A lysine near the end of a helix is the landmark of this site on the acetolactate synthase small subunit from a Methanophagales archaeon, offering both a charged tip and a long hydrocarbon stem. The binder is an antibody Fv, numbered sequentially along each chain. All structures and outcomes here are computed predictions about the interface, not measurements.

Target: MTVAIKGTESELEKVRKQISNLIEVVKVVDLMQEEPIIRDLSLLKVHVKDSKARSEVMQLAESYSAKIVDATLDSVTLELTEEPKRIDRFVDLMKHFGLKQLFRTGITAIGTASGTDK

Starting design: VH: QVQLQESGPGLVKPSETLSVTCTVSGGSINDFDYSWGWIRQPPGKGLEWIGSIFDSGIANYNPSLKSRVTISVDTSKNQFSLKLSSVTAADTAVYYCARFHLETESGNRYDFDGYIDHWGQGTLVTVSS VL: DIQMTQSPSTLSASVGDSVTITCRASQSDDSSFAWYQQKPGKAPKLLIYKASTLESGVPSRFSGSGSGTEFTLTISSLQPDDFATYYCQQDDGNVWTFGQGTKLEIK

Predicted complex (target, then binder):
């Protein structure tokens, strides 16, 4: 399970200790100390009003390396797996082109600190 | 505390262009979560959406008015404007400027539902010779 | 184009009554729906967005529901201040559409 928490280092240490005391928790890892790779998966449904809007949405999707996973005459469904910030920016752009639905799975992350030890 | 104020001539001659400007105060027009636009209401009648524009310049128009409508934004003045060409007496109405909100994401699933969270006071524009 | 049919056009009721106003959309575009109240000489005021979420400061006697093509505004225990005109609104991501309005009058 990956949990995202904001706060000072002292506040985060308190939260980490509280989580570690739960019977069901075996180990807690602070991924931010491990230079993590962070990803989130998003699905977006965009209602495109005409062929110009459709073309612009597809060009923006290509520049973000988003996949077109469904298309109809008046809608495009996109998949984007990226850092949360890049997804946020893509969502902001799609709001201007008729974004109607968004689903995000939430972040997943893996540490890279083993590479730096060597 | 966003406030919207319409300004412009209250009288327009037939066949000319109706022009209204909305000045935004208490907030910035530069926000991806909002679009800015116009609704009109002929005296004693219902509300009709005219169109809206984002700070990016992307605009949407009521199909029934699209051929005569231009909405523009001036982010440096924190203003947006309506122009409606070739007016007739049928275009006599109270013109409201408005802020159109797109729902901000919350949680894992979100439907983007547009609604109007702020309205100007409205300005009557009469089309008369 | 989405067309909105709001009913009834006029509704007469007494203080303390409960009333329901209905909007029907010509197409199903998800629950993208809002309700507005307008008093004479004033700009409309947002009551409900996302079909059922009350705007801040709106009394809890107002409620909204519905999905697909049919949406309702219910006002329970009417107060004198509630006699006004009500409009529904939907957007398809590009085009915004209002219902024709319902005038709520004191009986």
């Amino acid at each position: 399970m990956t949990v995202a928490i904001k706060g000072t280092e002292s506040e985060l240490e308190k939260v980490r200790k509280q989580i570690s005391n739960l019977i069901e928790v075996v180990k807690v890892v602070d991924l931010m100390q491990e230079e993590p790779i962070i990803r989130d998966l998003s699905l977006l449904k965009v209602h495109v009003k005409d062929s110009k809007a459709r073309s612009e949405v597809m060009q923006l999707a290509e520049s973000y390396s988003a996949k077109i996973v469904d298309a109809t005459l008046d809608s495009v469904t996109l998949e984007l797996t990226e850092e949360p910030k890049r997804i946020d920016r893509f969502v902001d752009l799609m709001k201007h082109f008729g974004l109607k639905q968004l689903f995000r799975t939430g972040i997943t992350a893996i540490g890279t600190a083993s590479g730096t030890d060597k | 505390q966003v406030q919207l104020q319409e300004s412009g001539p209250g009288l327009v001659k037939p066949s000319e262009t109706l022009s209204v400007t909305c000045t935004v105060s208490g907030g910035s027009i530069n926000d991806f979560d909002y679009s800015w636009g116009w609704i009109r209401q002929p005296p004693g009648k219902g509300l009709e959406w005219i169109g809206s524009i984002f700070d990016s310049g992307i605009a949407n128009y009521n199909p029934s008015l699209k051929s005569r409508v231009t909405i523009s934004v001036d982010t440096s003045k924190n203003q947006f404007s309506l122009k409606l060409s070739s007016v007739t007496a049928a275009d006599t109405a109270v013109y409201y400027c408005a802020r159109f909100h797109l729902e901000t994401e919350s949680g894992n699933r979100y439907d983007f539902d547009g609604y109007i969270d702020h309205w100007g006071q409205g300005t009557l524009v009469t089309v008369s010779s | 184009d989405i067309q909105m049919t709001q009913s009834p056009s006029t509704l007469s009721a007494s203080v303390g009554d409960s009333v329901t106003i209905t909007c029907r959309a010509s197409q199903s575009d998800d629950s993208s729906f809002a309700w507005y109240q307008q008093k004479p000489g004033k700009a409309p005021k947002l009551l409900i967005y996302k079909a059922s979420t009350l705007e801040s400061g709106v009394p809890s006697r107002f409620s909204g529901s519905g999905s697909g093509t049919e949406f309702t505004l219910t006002i329970s225990s009417l107060q004198p201040d509630d006699f006004a005109t009500y409009y529904c609104q939907q957007d398809d991501g590009n085009v915004w559409t209002f219902g024709q309005g319902t005038k709520l009058e004191i009986k």

That lysine is target K95. Beside its helix, the third heavy-chain loop pairs backbone to backbone with the target strand from K100 to R104. Each mutant is built from and compared with the reference, the best design so far.

## Mutant 1

Heavy-chain D33Y/E105R replaces an aspartate that salt-bridges target K95 near like-charged D92, and a glutamate without lasting contacts. The mutant is predicted to engage the target far less strongly than the starting design. It cannot be placed reliably, so blaming the missing salt bridge is conjecture.

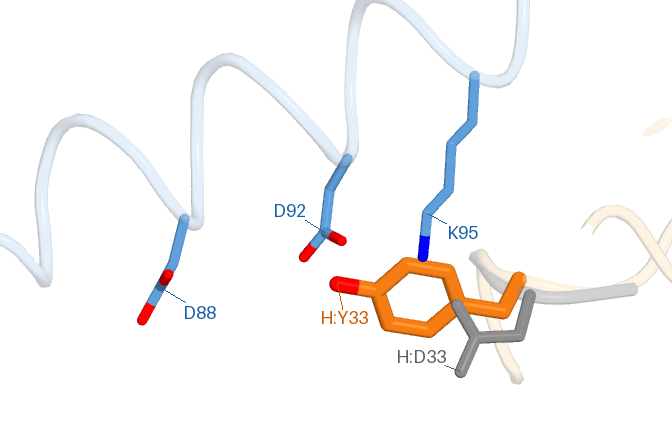
Heavy-chain D33Y is laid onto the reference pose near target D88, D92 and K95, with the old side chain gray, the new orange and target residues blue. In every panel, a dashed line is a polar contact in that particular model; the description keeps to bonds found in a majority of the models.

## Mutant 2

In heavy-chain E103F/F112Y, the glutamate has no steady partner, while the original phenylalanine lies against target K95 and L99 through L102. The pair renders the modelled binder far stickier and becomes the reference.

Heavy-chain F103 now rests on target K95 and L99, and heavy-chain Y112 keeps the backbone pairing with target K100. The pose shifts: heavy-chain F32 moves onto target V91 and K95, and heavy-chain D33 loses its salt bridge. Covering the lysine stem and leucine with a ring plausibly helps, although neither substitution is tested alone.

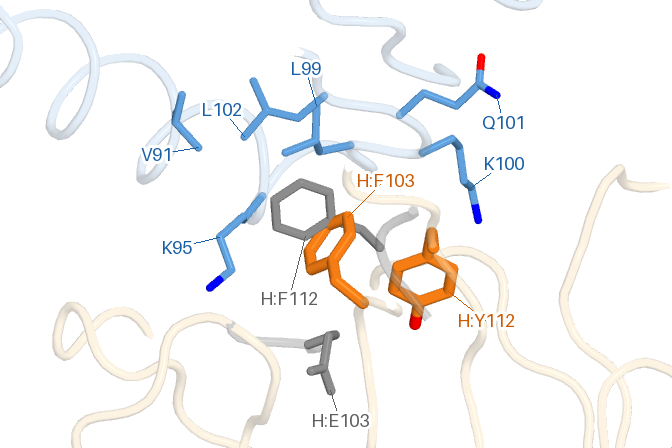
Heavy-chain E103F/F112Y appears with target V91, K95 and L99 through L102.

## Mutant 3

Heavy-chain D55S/F103V alters an aspartate salt-bridged to target K95 and the ring on target K95 and L99. Were the binder to adopt both, a large loss of binding would be expected. Serine holds no steady contact, valine reaches only the lysine, and the pose shifts. Lost charge pairing and shorter reach may both contribute.

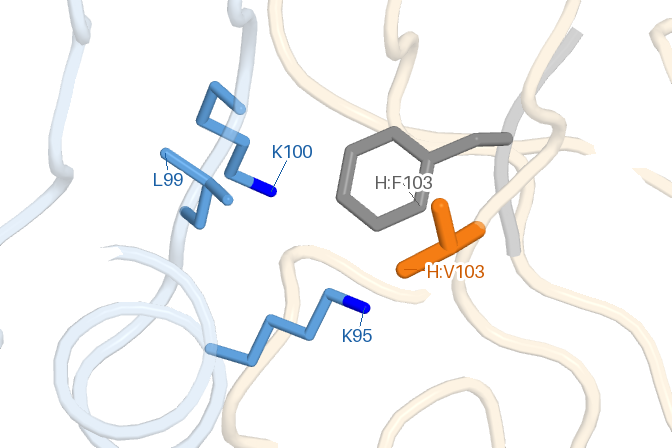
Heavy-chain F103V is shown with target K95, L99 and K100.

## Mutant 4

Heavy-chain E105G/N108G/R109L replaces an unengaged glutamate, an asparagine touching target F103 and R104, and an arginine against target F103. This mutant is predicted to engage more strongly, and all its substitutions join the reference.

Heavy-chain G108 preserves the backbone pairing with target R104, while heavy-chain L109 touches target Q101 as well as F103. Nonpolar leucine may suit that aromatic surface, though the glycines could also help the loop settle.

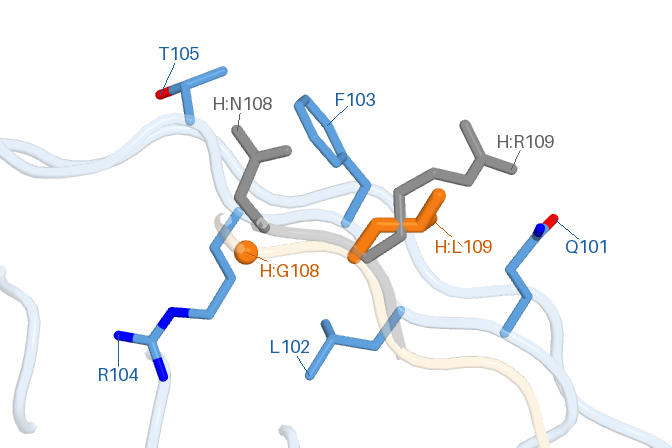
Heavy-chain N108G/R109L appears beside target Q101 through T105.

## Mutant 5

Heavy-chain Y110Q/Y112P changes tyrosines paired with the backbone of target L102 and K100, and light-chain D92H changes a residue bonded to target H47 and K100. Together they leave the binder far less sticky in the prediction. No dependable pose emerges, but proline lacks an amide hydrogen and could disrupt strand pairing.

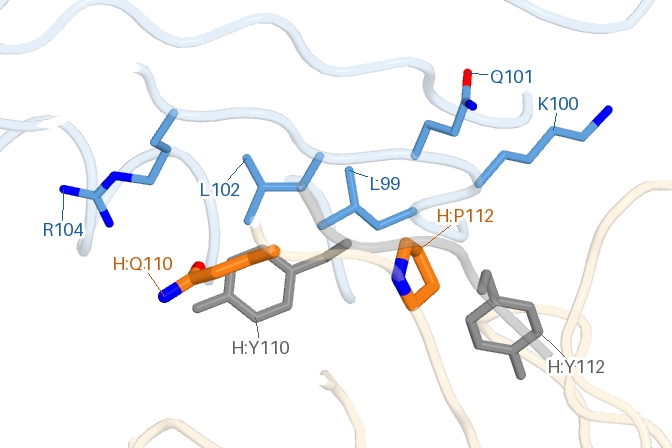
Heavy-chain Y110Q/Y112P is shown with target L99 through L102 and R104.

## Mutant 6

Heavy-chain F103N/G108N/Y112F removes the ring on target K95 and L99 and restores the starting residues opposite target R104 and K100. Adopting it would bring a large predicted loss of binding. The restored residues keep their backbone pairing and add packing, but heavy-chain N103 finds no lasting partner and the pose shifts. The missing ring is the likeliest cause.

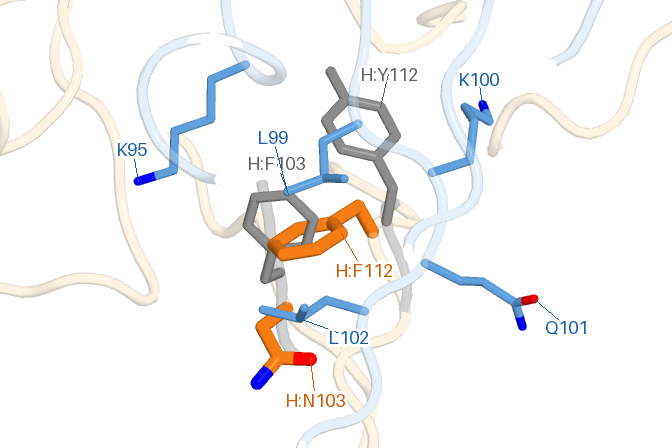
Heavy-chain F103N/Y112F appears with target K95 and L99 through L102.

## Mutant 7

Heavy-chain N60D/D111A changes an asparagine hydrogen-bonded to the side chain and backbone of target H96, and an aspartate bonded to target Q101. The mutant is computed to engage less strongly than the reference. Of these bonds, only that to the histidine side chain survives. Aspartate cannot donate to a backbone carbonyl as asparagine can, which may explain part of the decline.

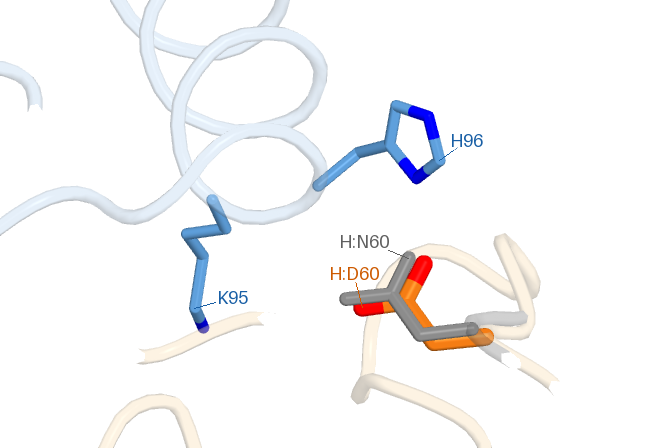
Heavy-chain N60D is shown beside target K95 and H96.

## Mutant 8

Heavy-chain F32M/G107R replaces the ring against target V91 and K95, and a glycine grazing target F103 and R104. The pair makes the modelled binder far less sticky. Both new residues merely brush the target, and heavy-chain F103 loses its contact with target K95. Flexible methionine may support the packing around the lysine less well than a rigid ring.

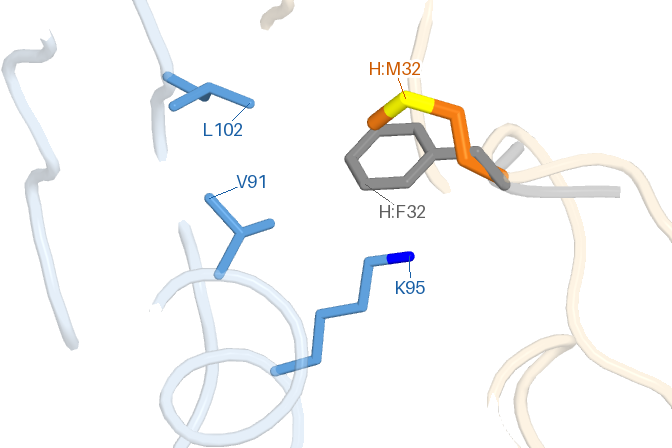
Heavy-chain F32M appears with target V91, K95 and L102.

## Mutant 9

Heavy-chain F54Y modifies a ring resting on target K95 and H96, while light-chain S31G removes a faint contact with target K100. Were the binder to take both, the expected result would be weaker binding. Tyrosine hydrogen-bonds to the lysine's backbone but leaves the histidine, possibly a poor exchange. Light-chain N94 also loses its bond to target K49.

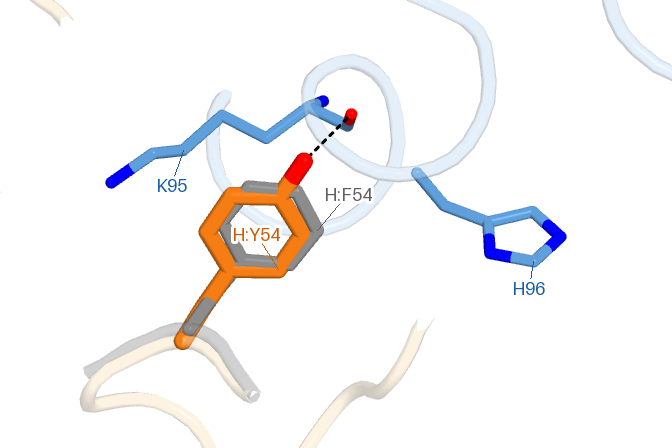
Heavy-chain F54Y is shown with target K95 and H96.

## Mutant 10

Heavy-chain F54Y recurs with light-chain G93L, at a glycine skimming target K95, H96, G98 and K100. This mutant is predicted to engage less strongly than the reference. Tyrosine makes the same exchange. Leucine settles against target H47, while light-chain D92 loses its packing there and its bond to target K100, suggesting that the added bulk displaces a useful neighbor.

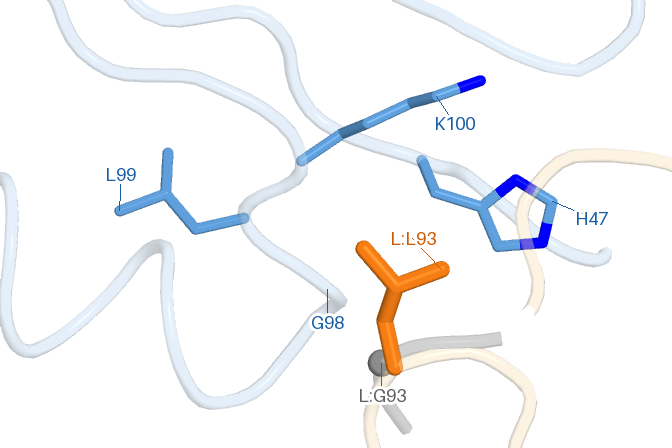
Light-chain G93L appears with target H47 and G98 through K100.

## Mutant 11

Heavy-chain I58N replaces an isoleucine against target L93 and H96, and light-chain N94P replaces an asparagine bonded to target K49 and the H96 backbone. They render the binder less sticky in the model. Both replacements make only glancing contact, so lost packing and lost hydrogen bonds are each plausible causes.

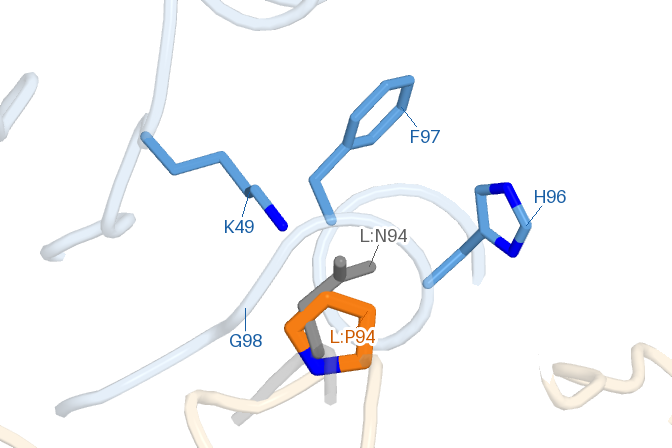
Light-chain N94P is shown with target K49 and H96 through G98.

## Mutant 12

Heavy-chain N60T/G107I/Y112E alters the asparagine holding target H96, the glycine near target F103 and R104, and the tyrosine on target K100. Taking these on would cause a large predicted loss of binding. Glutamate might seem a natural partner for lysine, but the pose is too uncertain for contacts to explain the result.

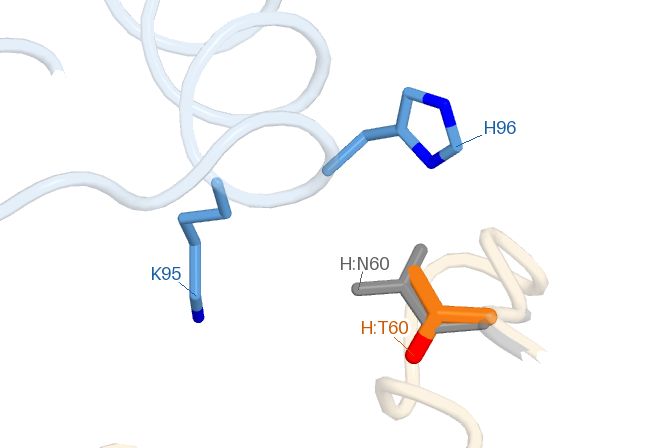
Heavy-chain N60T is laid onto the reference pose beside target K95 and H96.

## Mutant 13

Heavy-chain F54H/F103L/Y110F changes rings that touch, respectively, target K95 and H96, K95 and L99, and L102. The mutant is computed to engage far less strongly. Heavy-chain F110 preserves the tyrosine's contacts, but the new histidine keeps only target K95 and the leucine only target L99. Thinner packing around the helix probably outweighs contacts gained elsewhere.

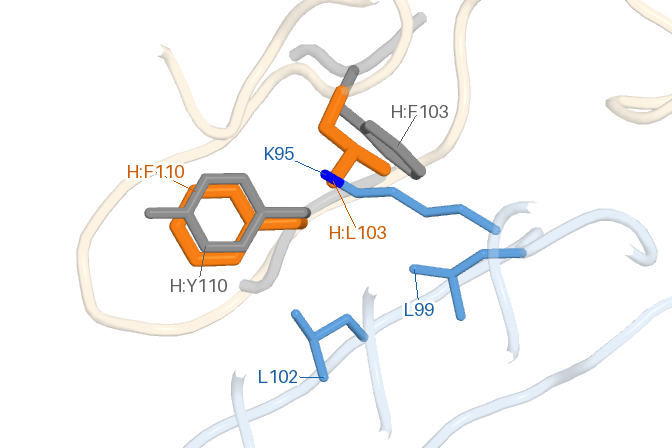
Heavy-chain F103L/Y110F appears with target K95, L99 and L102.

## Mutant 14

Heavy-chain D111G/Y112I replaces the aspartate bonded to target Q101 and the tyrosine paired with target K100. The substitutions leave the modelled binder far less sticky. A looser loop lacking its ring might pair poorly with the strand, but there is no trustworthy pose to confirm this.

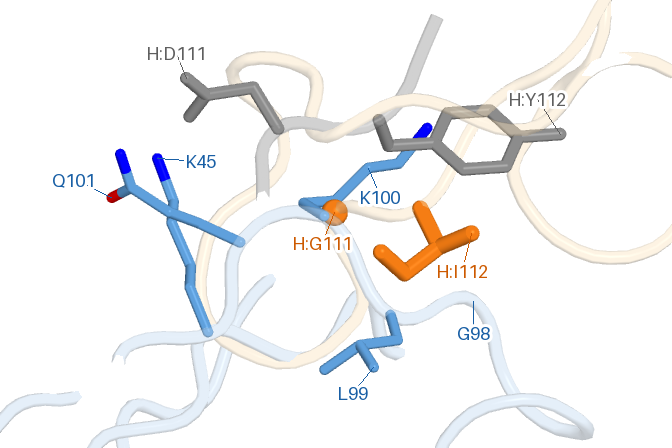
Heavy-chain D111G/Y112I is laid onto the reference pose near target K45 and G98 through Q101.

## Mutant 15

Heavy-chain F103I/G108Q/L109F changes the ring on target K95 and L99, the glycine paired with target R104, and the leucine on target Q101 and F103. Were the binder to adopt them, predicted binding would fall sharply. Glutamine adds packing against target R104, but isoleucine scarcely reaches target K95 and the new phenylalanine misses target Q101. Reduced coverage of the lysine again seems a likely contributor.

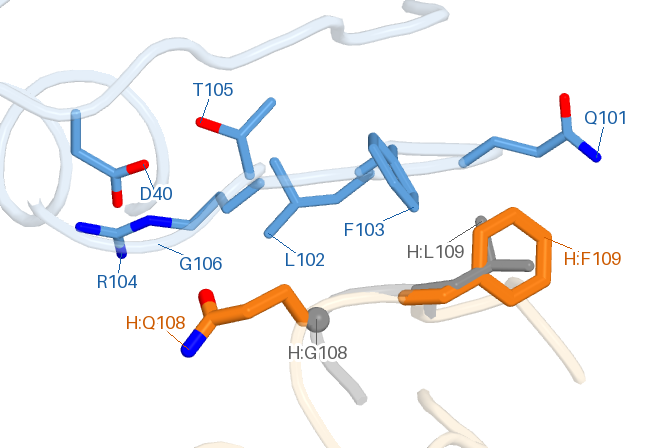
Heavy-chain G108Q/L109F is shown with target D40 and Q101 through G106.

## What the target wants

The best design is mutant 4, carrying heavy-chain E103F/E105G/N108G/R109L/F112Y. It has a confidently modelled interface and is predicted to bind far better than the start.

Final design: VH: QVQLQESGPGLVKPSETLSVTCTVSGGSINDFDYSWGWIRQPPGKGLEWIGSIFDSGIANYNPSLKSRVTISVDTSKNQFSLKLSSVTAADTAVYYCARFHLFTGSGGLYDYDGYIDHWGQGTLVTVSS VL: DIQMTQSPSTLSASVGDSVTITCRASQSDDSSFAWYQQKPGKAPKLLIYKASTLESGVPSRFSGSGSGTEFTLTISSLQPDDFATYYCQQDDGNVWTFGQGTKLEIK

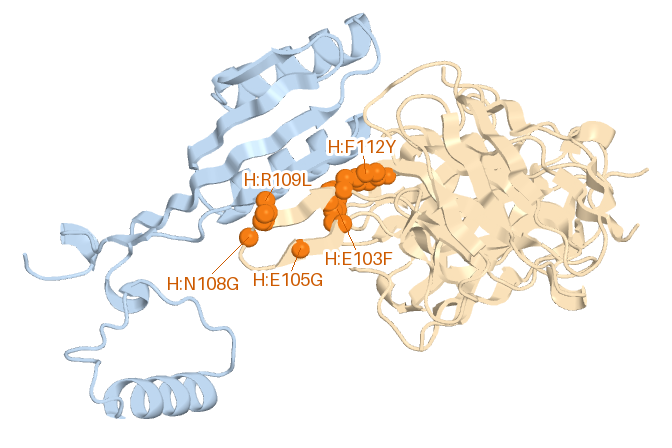
The final complex shows the target in pale blue and the binder in pale orange, with side chains changed from the start as orange spheres.

The predictions favor surrounding target K95 with phenylalanines at heavy-chain 32, 54 and 103, with heavy-chain D55 meeting its charge. Along the target strand, they favor backbone pairing through heavy-chain G108, Y110 and Y112, supported by nonpolar L109 and hydrogen-bonding D111. Around target H96, H47 and K49, they favor hydrophobic heavy-chain I58 and the polar side chains of heavy-chain N60 and light-chain D92 and N94.

They argue against smaller, nonaromatic residues at heavy-chain 103, loss of the ring at heavy-chain 112, more polar rings at heavy-chain 54, and new contacts that displace existing ones. Because every mutant combines substitutions, each single-position preference remains an inference.